The target is the protein ApaG from Alteromonadaceae.

Target sequence: MDNVDVEVKIDIQVETGYLEQHSVEEEQQYAFYYSIRIENLSDMPLQILRRYWLITDGDGDTKEVEGEGVIGKQPRLGPNQHFEYTSSAVIPTEVGVMQGSYTLSDDQGQLYQAEIPAFRLAKPSALH

Starting nanobody, numbered sequentially rather than by an antibody scheme: EVQLVESGGGLVQAGGSLRLSCVASGISYRAFYIAWYRQPPGNERDWVATIMGDKTEYADSVKGRFTVSRDNAKNTLYLQMNSLEPEDTATYYCWDDSYDIWGQGTLVTVSS

A model of the two together, with the target as the first chain:
Amino acid sequence: MDNVDVEVKIDIQVETGYLEQHSVEEEQQYAFYYSIRIENLSDMPLQILRRYWLITDGDGDTKEVEGEGVIGKQPRLGPNQHFEYTSSAVIPTEVGVMQGSYTLSDDQGQLYQAEIPAFRLAKPSALH
Amino acid sequence: EVQLVESGGGLVQAGGSLRLSCVASGISYRAFYIAWYRQPPGNERDWVATIMGDKTEYADSVKGRFTVSRDNAKNTLYLQMNSLEPEDTATYYCWDDSYDIWGQGTLVTVSS
Repeated sequence: MDNVDVEVKIDIQVETGYLEQHSVEEEQQYAFYYSIRIENLSDMPLQILRRYWLITDGDGDTKEVEGEGVIGKQPRLGPNQHFEYTSSAVIPTEVGVMQGSYTLSDDQGQLYQAEIPAFRLAKPSALH
Repeated sequence: EVQLVESGGGLVQAGGSLRLSCVASGISYRAFYIAWYRQPPGNERDWVATIMGDKTEYADSVKGRFTVSRDNAKNTLYLQMNSLEPEDTATYYCWDDSYDIWGQGTLVTVSS
């Protein structure tokens, strides 16, 4: 079970939406939720330790968020188990892009990275 | 810059109540996801309660005794703690996941 560097498989699904009630549009603060489903398709348990986000707004400016856990939790996922969570991001434009990664650990303390593919943040009316 | 500041901690006898506040400052902060954590002396930080939008969740150890609420006009999150027990003794922190920020904490001591 120590041959883990070639067998880590994580599926990540993302859903987003605009949060009108949490936005302050007159001050160019546009809030979006993102809902993540993370599934461990590996044949060993993995624990989510840290998250990293790169957030790019519609003007091309970026900000980074990095920290321990996801929503303050470090879930341990056995094979074929999943974890779902929702959080939010605020950008100064009506559109933007998020991307990032999770840092995972096996039971021996070996670390792995799971990429979160880029996804768009967009206020629905920004398409007018 | 967004900052979180907790207050309302203190010394209270078992069976008593306290209300903690978490005040957010910064330009136009309207938190979507904020949680309360606590760190008992000599122990790791434990999750207590979460507000996400209109939804609340609680750790089993505090269900029925603790209530989270918020006042968006004041950018303030509250933790109402009732029926306090000595094992509730801890430093209490608020956390915002989107900004990855913690407050500096407020100490609650529950005497038996």

All structures and outcomes here are computed, not measured, so real binding may differ.

## Design 1: positions 33 and 98

The starting nanobody has no reliably predicted placement on ApaG, so Tyr33 in its CDR1 loop and Ser98 in CDR3 have no known partners. Will p.Tyr33Pro with p.Ser98Ala let the binder engage the target more strongly?

No, less strongly, the prediction says, and the starting design remains the incumbent, our best so far. The variant's placement is also uncertain, so contacts cannot explain the loss.

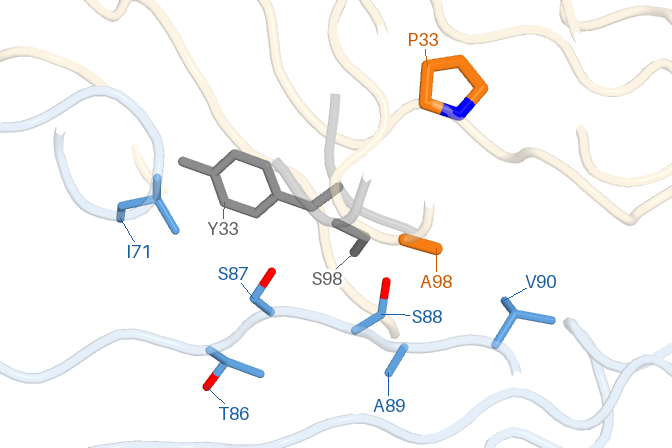
Mutations p.Tyr33Pro and p.Ser98Ala, with old side chains in gray, new ones in orange, and target residues, including Ile71, Ser88 and Val90, in blue. The close-ups each come from a single predicted structure, whose polar contacts are dashed; the text counts only contacts that most of the models share.

## Design 2: positions 28 and 97

Binder Ser28 in CDR1 and Asp97 in CDR3 likewise have no assignable contacts. How does a variant carrying p.Ser28Phe and p.Asp97Leu compare with the incumbent in affinity?

It is predicted to fall short and is set aside. Both polar side chains become hydrophobic, but no trustworthy interface emerges, and we cannot blame either mutation alone.

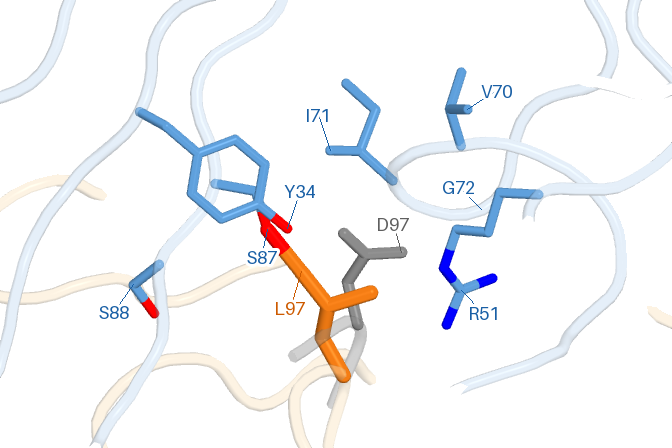
Mutation p.Asp97Leu, with target residues including Arg51, Ile71, Ser87 and Ser88.

## Design 3: position 97

Stay with binder Asp97, still without defined partners. What's the binding verdict on p.Asp97Met alone?

Unfavorable: binding is expected to weaken, so the start stands. Trading a short acid for a flexible, nonpolar chain leaves the binding mode unresolved, with no contacts to tell us why.

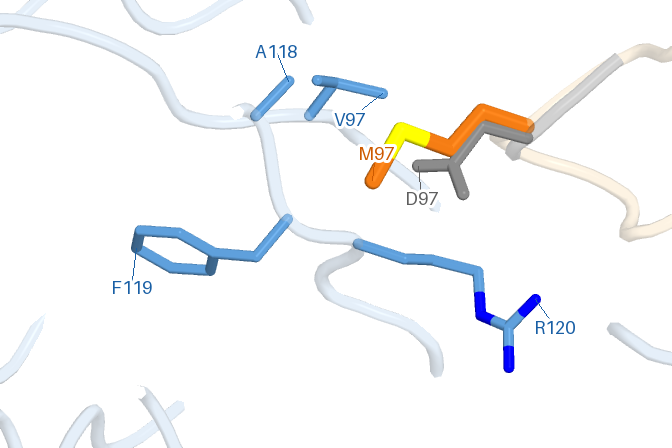
Mutation p.Asp97Met, with the old binder laid onto the new pose beside target Val97, Ala118, Phe119 and Arg120.

## Design 4: positions 97 and 98

Now take the binder's Asp97 and Ser98 together, neither yet located on the target. What is the impact of p.Asp97Asn with p.Ser98Gly on binding strength?

Predicted binding strength increases, and both mutations carry forward. A credible interface appears: binder Asn97 hydrogen-bonds to target Ser87 and Ser88, including the backbone of Ser88. The backbone of binder Gly98 bonds to target Ser88 and to the backbone of Val90. A short, neutral amide probably suits this target strand, while glycine may let CDR3 lie close against it, though we cannot divide the credit.

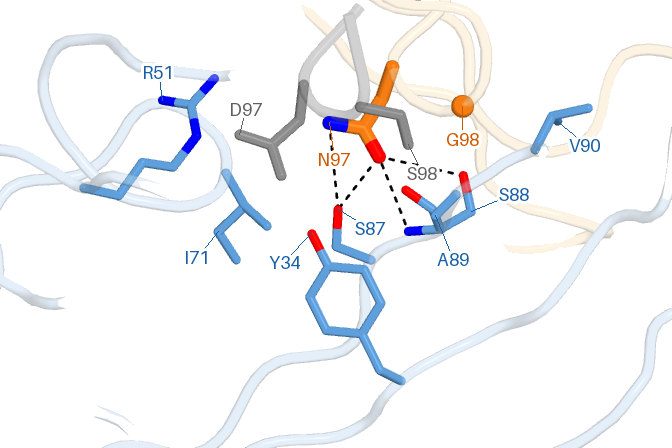
Mutations p.Asp97Asn and p.Ser98Gly, with target residues including Ser87, Ser88 and Val90.

## Design 5: position 28

In the new incumbent, Ser28 of CDR1 rests against Val24 in a target loop. Will p.Ser28Arg let the binder engage the target more strongly?

Yes, more strongly in the prediction, and Arg28 is kept. It only grazes target Val24, Glu26 and Gln29, while binder Arg30 loses its packing against Val24. These contacts hardly explain the gain, although a positive charge may be attracted to this acidic loop.

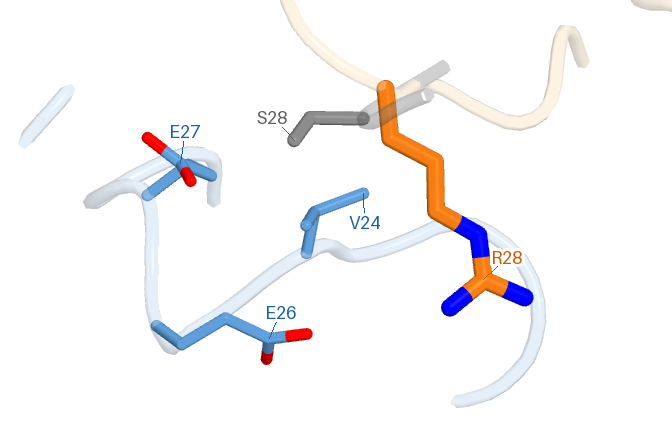
Mutation p.Ser28Arg, with target Val24, Glu26 and Glu27.

## Design 6: position 27

Next door in CDR1, Ile27 just brushes target Glu27 and Gln29. How does the p.Ile27Val variant compare with the incumbent in affinity?

Its computed affinity matches closely, and the incumbent keeps Ile27. The shorter valine retains only a light touch on target Gln29. With so little contact to begin with, removing one carbon probably costs little.

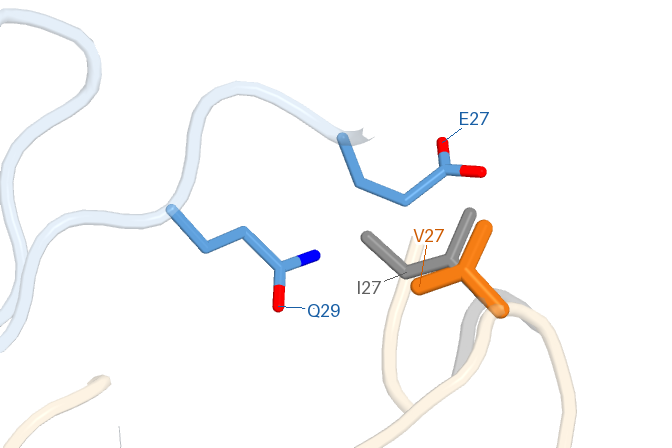
Mutation p.Ile27Val, with target Glu27 and Gln29.

## Design 7: positions 30 and 52

Arg30 in CDR1 lies against target His22 and hydrogen-bonds to it through its own backbone, while Met52 in CDR2 touches target Thr86. What's the verdict on p.Arg30Asn with p.Met52Tyr?

Unfavorable: modelled binding is weaker, and neither is kept. Binder Asn30 preserves the His22 contacts and adds a hydrogen bond to the backbone of target Gln21, and binder Tyr52 still meets Thr86. The contacts offer no clear explanation. Losing a positive charge beside the acidic loop might matter, as might the stiffer ring at position 52.

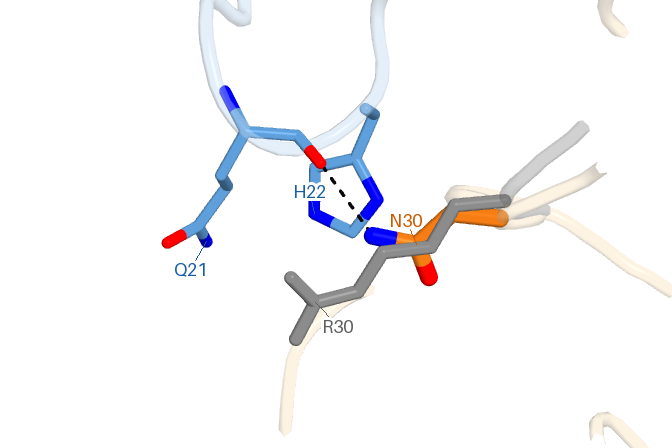
Mutation p.Arg30Asn, with target Gln21 and His22.

## Design 8: positions 57 and 100

Glu57 in CDR2 forms a salt bridge with target Lys73, and Asp100 in CDR3 sits against target Val65. How do p.Glu57Pro and p.Asp100Leu affect binding strength?

Predicted strength decreases sharply, so the incumbent stays. The variant can no longer be placed with confidence. Proline cannot form the salt bridge and restricts the backbone, which could be costly, but the leucine may contribute too.

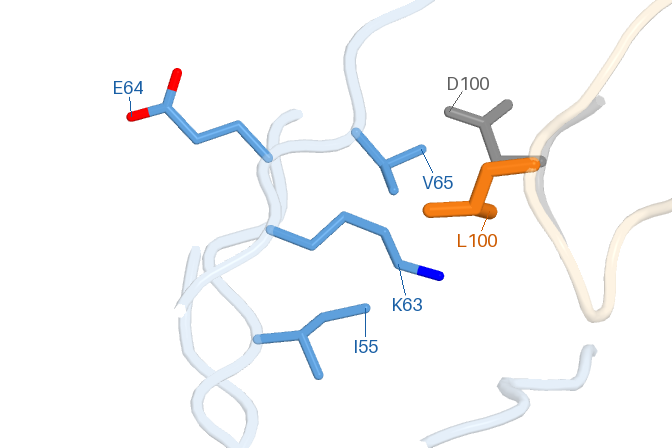
Mutation p.Asp100Leu, with the variant laid onto the earlier design's pose beside target Ile55, Lys63, Glu64 and Val65.

## Design 9: positions 32 and 100

Phe32 in CDR1 nestles among target Leu19, His22 and Ser88, and binder Asp100 still touches target Val65. Will p.Phe32His with p.Asp100Leu let the binder engage more strongly?

No, far less strongly by prediction, and both are dropped. Again no dependable placement remains. A smaller, more polar ring may fill the phenylalanine's site poorly. Yet this design shares p.Asp100Leu with the previous one, so that mutation is also suspect, however sensible leucine beside valine looks.

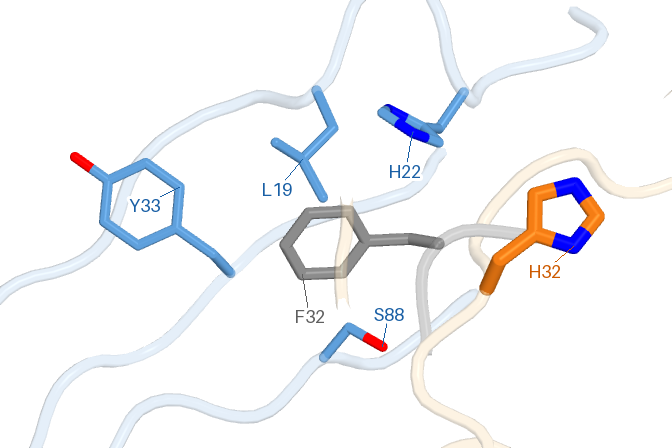
Mutation p.Phe32His, with target Leu19, His22, Tyr33 and Ser88.

## Design 10: positions 33 and 99

Binder Tyr33 in CDR1 leans on target Ile71. Tyr99 in CDR3 packs against target Gln29 and Val90 and hydrogen-bonds to Gln29. How does a variant with p.Tyr33Phe and p.Tyr99Arg compare in affinity?

It is predicted to outperform the incumbent by a wide margin, and takes its place. Binder Phe33 touches target Ser87 as well as Ile71. Binder Arg99 keeps the Gln29 bond and Val90 packing, and its backbone now bonds to target Lys63.

CDR1 adjusts too: the Arg28 backbone bonds to target Gln29 and Arg30 regains target Val24, while the backbones of binder Arg30 and Ala31 lose their bonds to target His22. Removing a hydroxyl may let the ring seat better, and arginine may suit this acidic target, but neither effect is isolated.

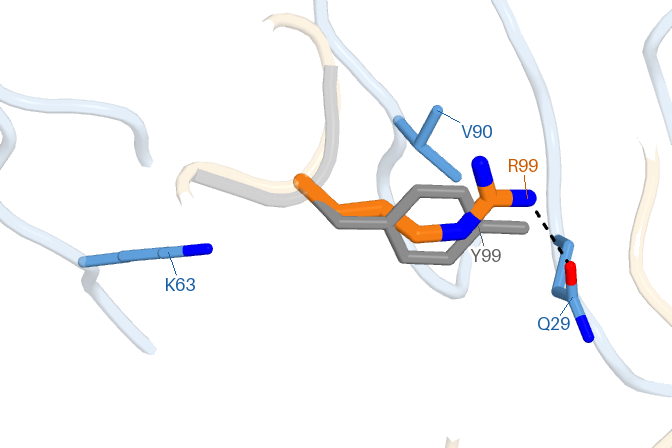
Mutation p.Tyr99Arg, with target Gln29, Lys63 and Val90.

## Design 11: positions 28 and 57

Binder Arg28 now rests on target Val24 and forms a salt bridge with Glu26, besides its backbone bond to Gln29. Binder Glu57 still pairs with target Lys73. What's the verdict on p.Arg28Tyr with p.Glu57Leu?

Very unfavorable: much weaker binding is expected, and both are discarded. Tyr28 keeps only the Val24 contact, Leu57 finds no lasting partner, and binder Phe32 slips off target Ser88. Neither replacement can pair with a charge, so the lost salt bridges are a likely cause, in unknown shares.

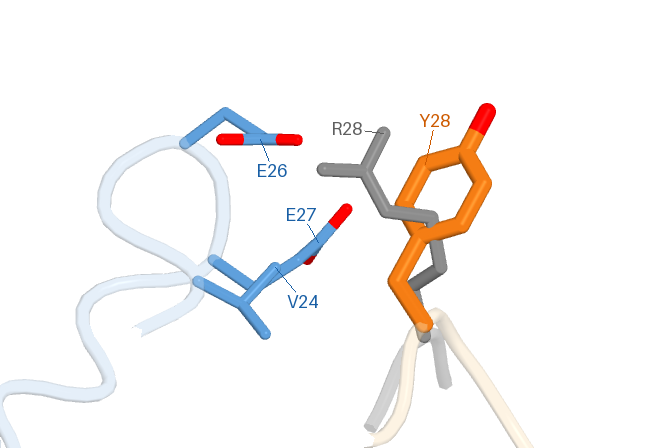
Mutation p.Arg28Tyr, with target Val24, Glu26 and Glu27.

## Design 12: position 97

Recall that Asn97 in CDR3 hydrogen-bonds to target Ser87, Ser88 and the Ser88 backbone. What does p.Asn97Gln, the same amide on a longer stalk, do to binding strength?

Computed strength decreases greatly, and Asn97 stays. Glutamine bonds to the same partners and even packs against Ser88, but neighbouring binder Gly98 loses its backbone bond to that serine. The extra methylene plausibly nudges CDR3 out of its close fit.

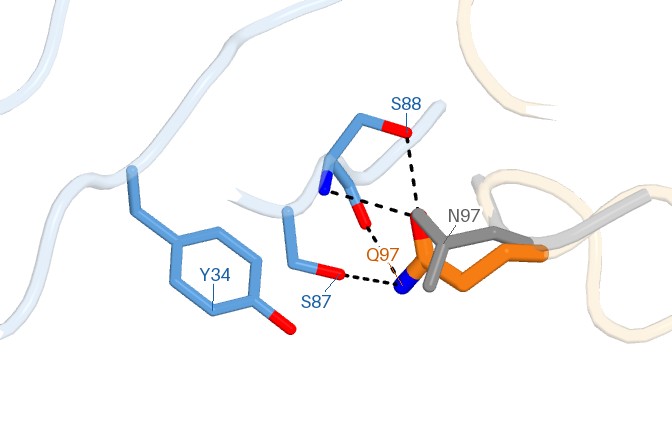
Mutation p.Asn97Gln, with target Tyr34, Ser87 and Ser88.

## Design 13: positions 27 and 30

In CDR1, Ile27 now lies against target Glu27, while Arg30 contacts target His22 and Val24 and hydrogen-bonds to the Ser23 backbone. Will p.Ile27Tyr with p.Arg30Asp let the binder engage more strongly?

No, much less strongly as modelled, so the incumbent holds. Tyr27 has no consistent contact, and Asp30 merely skims target Gln21 and His22. Binder Phe32 also loses target Ser88, and binder Arg99 its backbone bond to target Lys63. Reversing a charge beside the acidic loop may cause repulsion, though the bulky tyrosine could share the blame.

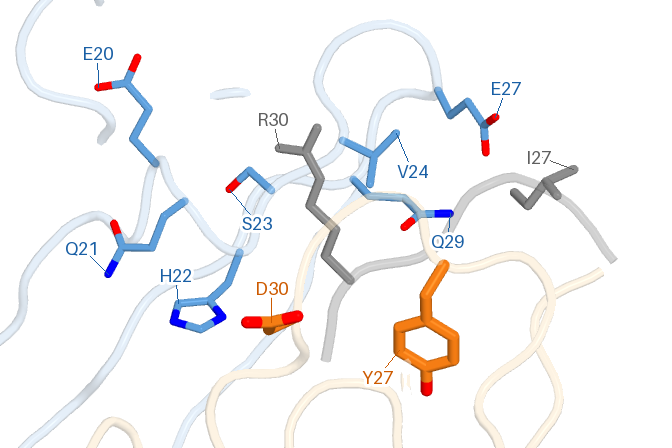
Mutations p.Ile27Tyr and p.Arg30Asp, with target residues including Gln21, His22, Val24 and Glu27.

## Design 14: positions 57 and 97

Binder Glu57 pairs with target Lys73, and binder Asn97 bonds to target Ser87 and Ser88. How does a variant with p.Glu57Arg and p.Asn97Leu compare in affinity?

It falls far short of the incumbent in the prediction and is dropped. Its position on the target becomes uncertain. Arginine would face a like charge, and leucine's side chain cannot hydrogen-bond to the serines, so either could be responsible.

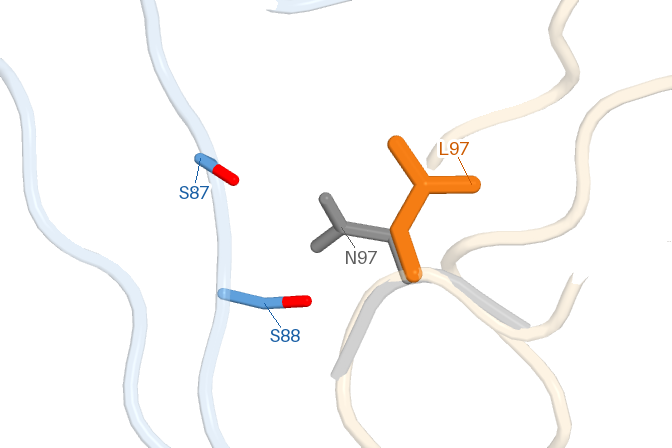
Mutation p.Asn97Leu, with the variant laid onto the earlier design's pose beside target Ser87 and Ser88.

## Design 15: position 97

Histidine can donate and accept hydrogen bonds, like the binder asparagine that engages target Ser87 and Ser88. What's the verdict on p.Asn97His?

Strongly unfavorable: predicted binding is much weaker, and Asn97 remains. His97 bonds to Ser87 and the Ser88 backbone but misses the Ser88 side chain. Together with the glutamine result, this suggests that size and geometry matter here as well as polarity.

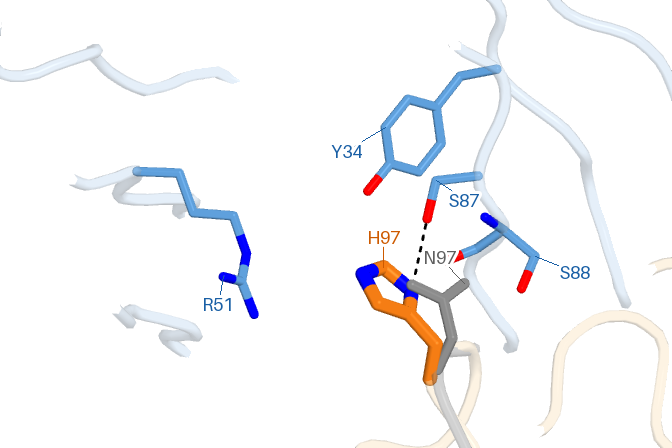
Mutation p.Asn97His, with target Tyr34, Arg51, Ser87 and Ser88.

## Design 16: position 32

Phe32 in CDR1 spans the target's loop residues Leu19 and His22 and its strand residue Ser88. What is the impact of p.Phe32Met on binding strength?

Expected strength decreases steeply, and Phe32 is retained. Methionine reaches Leu19 and His22 but not Ser88. Hydrophobicity alone seems insufficient, and a broad, rigid ring probably bridges loop and strand better.

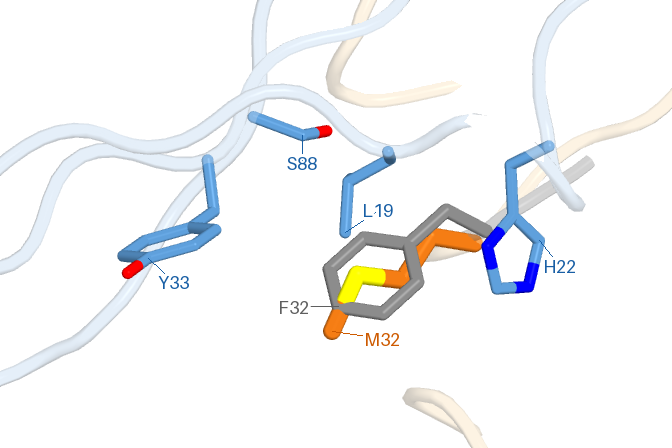
Mutation p.Phe32Met, with target Leu19, His22, Tyr33 and Ser88.

## What does ApaG want from a binder?

Design 10 is the best overall, carrying p.Ser28Arg, p.Tyr33Phe, p.Asp97Asn, p.Ser98Gly and p.Tyr99Arg. It has a confidently modelled interface and is predicted to bind far better than the start.

Its sequence: EVQLVESGGGLVQAGGSLRLSCVASGIRYRAFFIAWYRQPPGNERDWVATIMGDKTEYADSVKGRFTVSRDNAKNTLYLQMNSLEPEDTATYYCWDNGRDIWGQGTLVTVSS

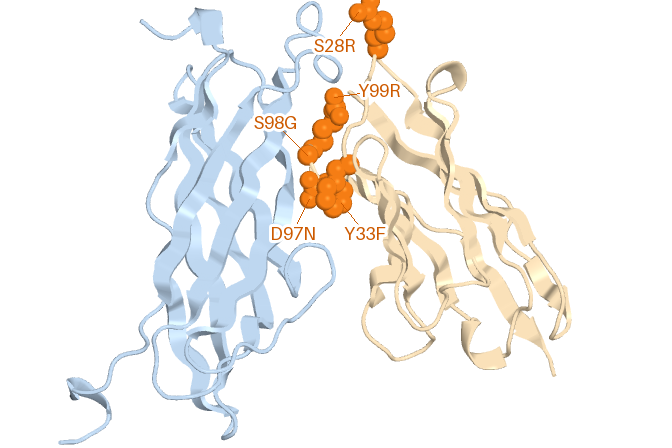
The whole final complex, with the target in pale blue, the binder in pale orange, and side chains that differ from the start as orange spheres.

The predictions favor a CDR3 fitted closely to the target strand from Ser87 to Val90, with a short, neutral amide at binder position 97 and glycine at 98. They favor binder Phe32 between target Leu19, His22 and Ser88 and, as a pair, binder Phe33 on target Ile71 and Ser87 with Arg99 by target Gln29 and Val90.

Around this core they prefer complementary charges: binder Arg28 and Arg30 along the acidic loop bearing target Glu26, and binder Glu57 opposite target Lys73. The binder's framework residues Tyr37 and Trp47 also contact target Gly72, though their importance is untested.

The changes they most clearly disfavor are larger polar residues at binder position 97 and methionine at 32. Hydrophobic residues at 97 also fare poorly. Replacing binder Arg28, Arg30, Glu57 or Asp100 looks risky too, although that evidence comes only from paired mutations.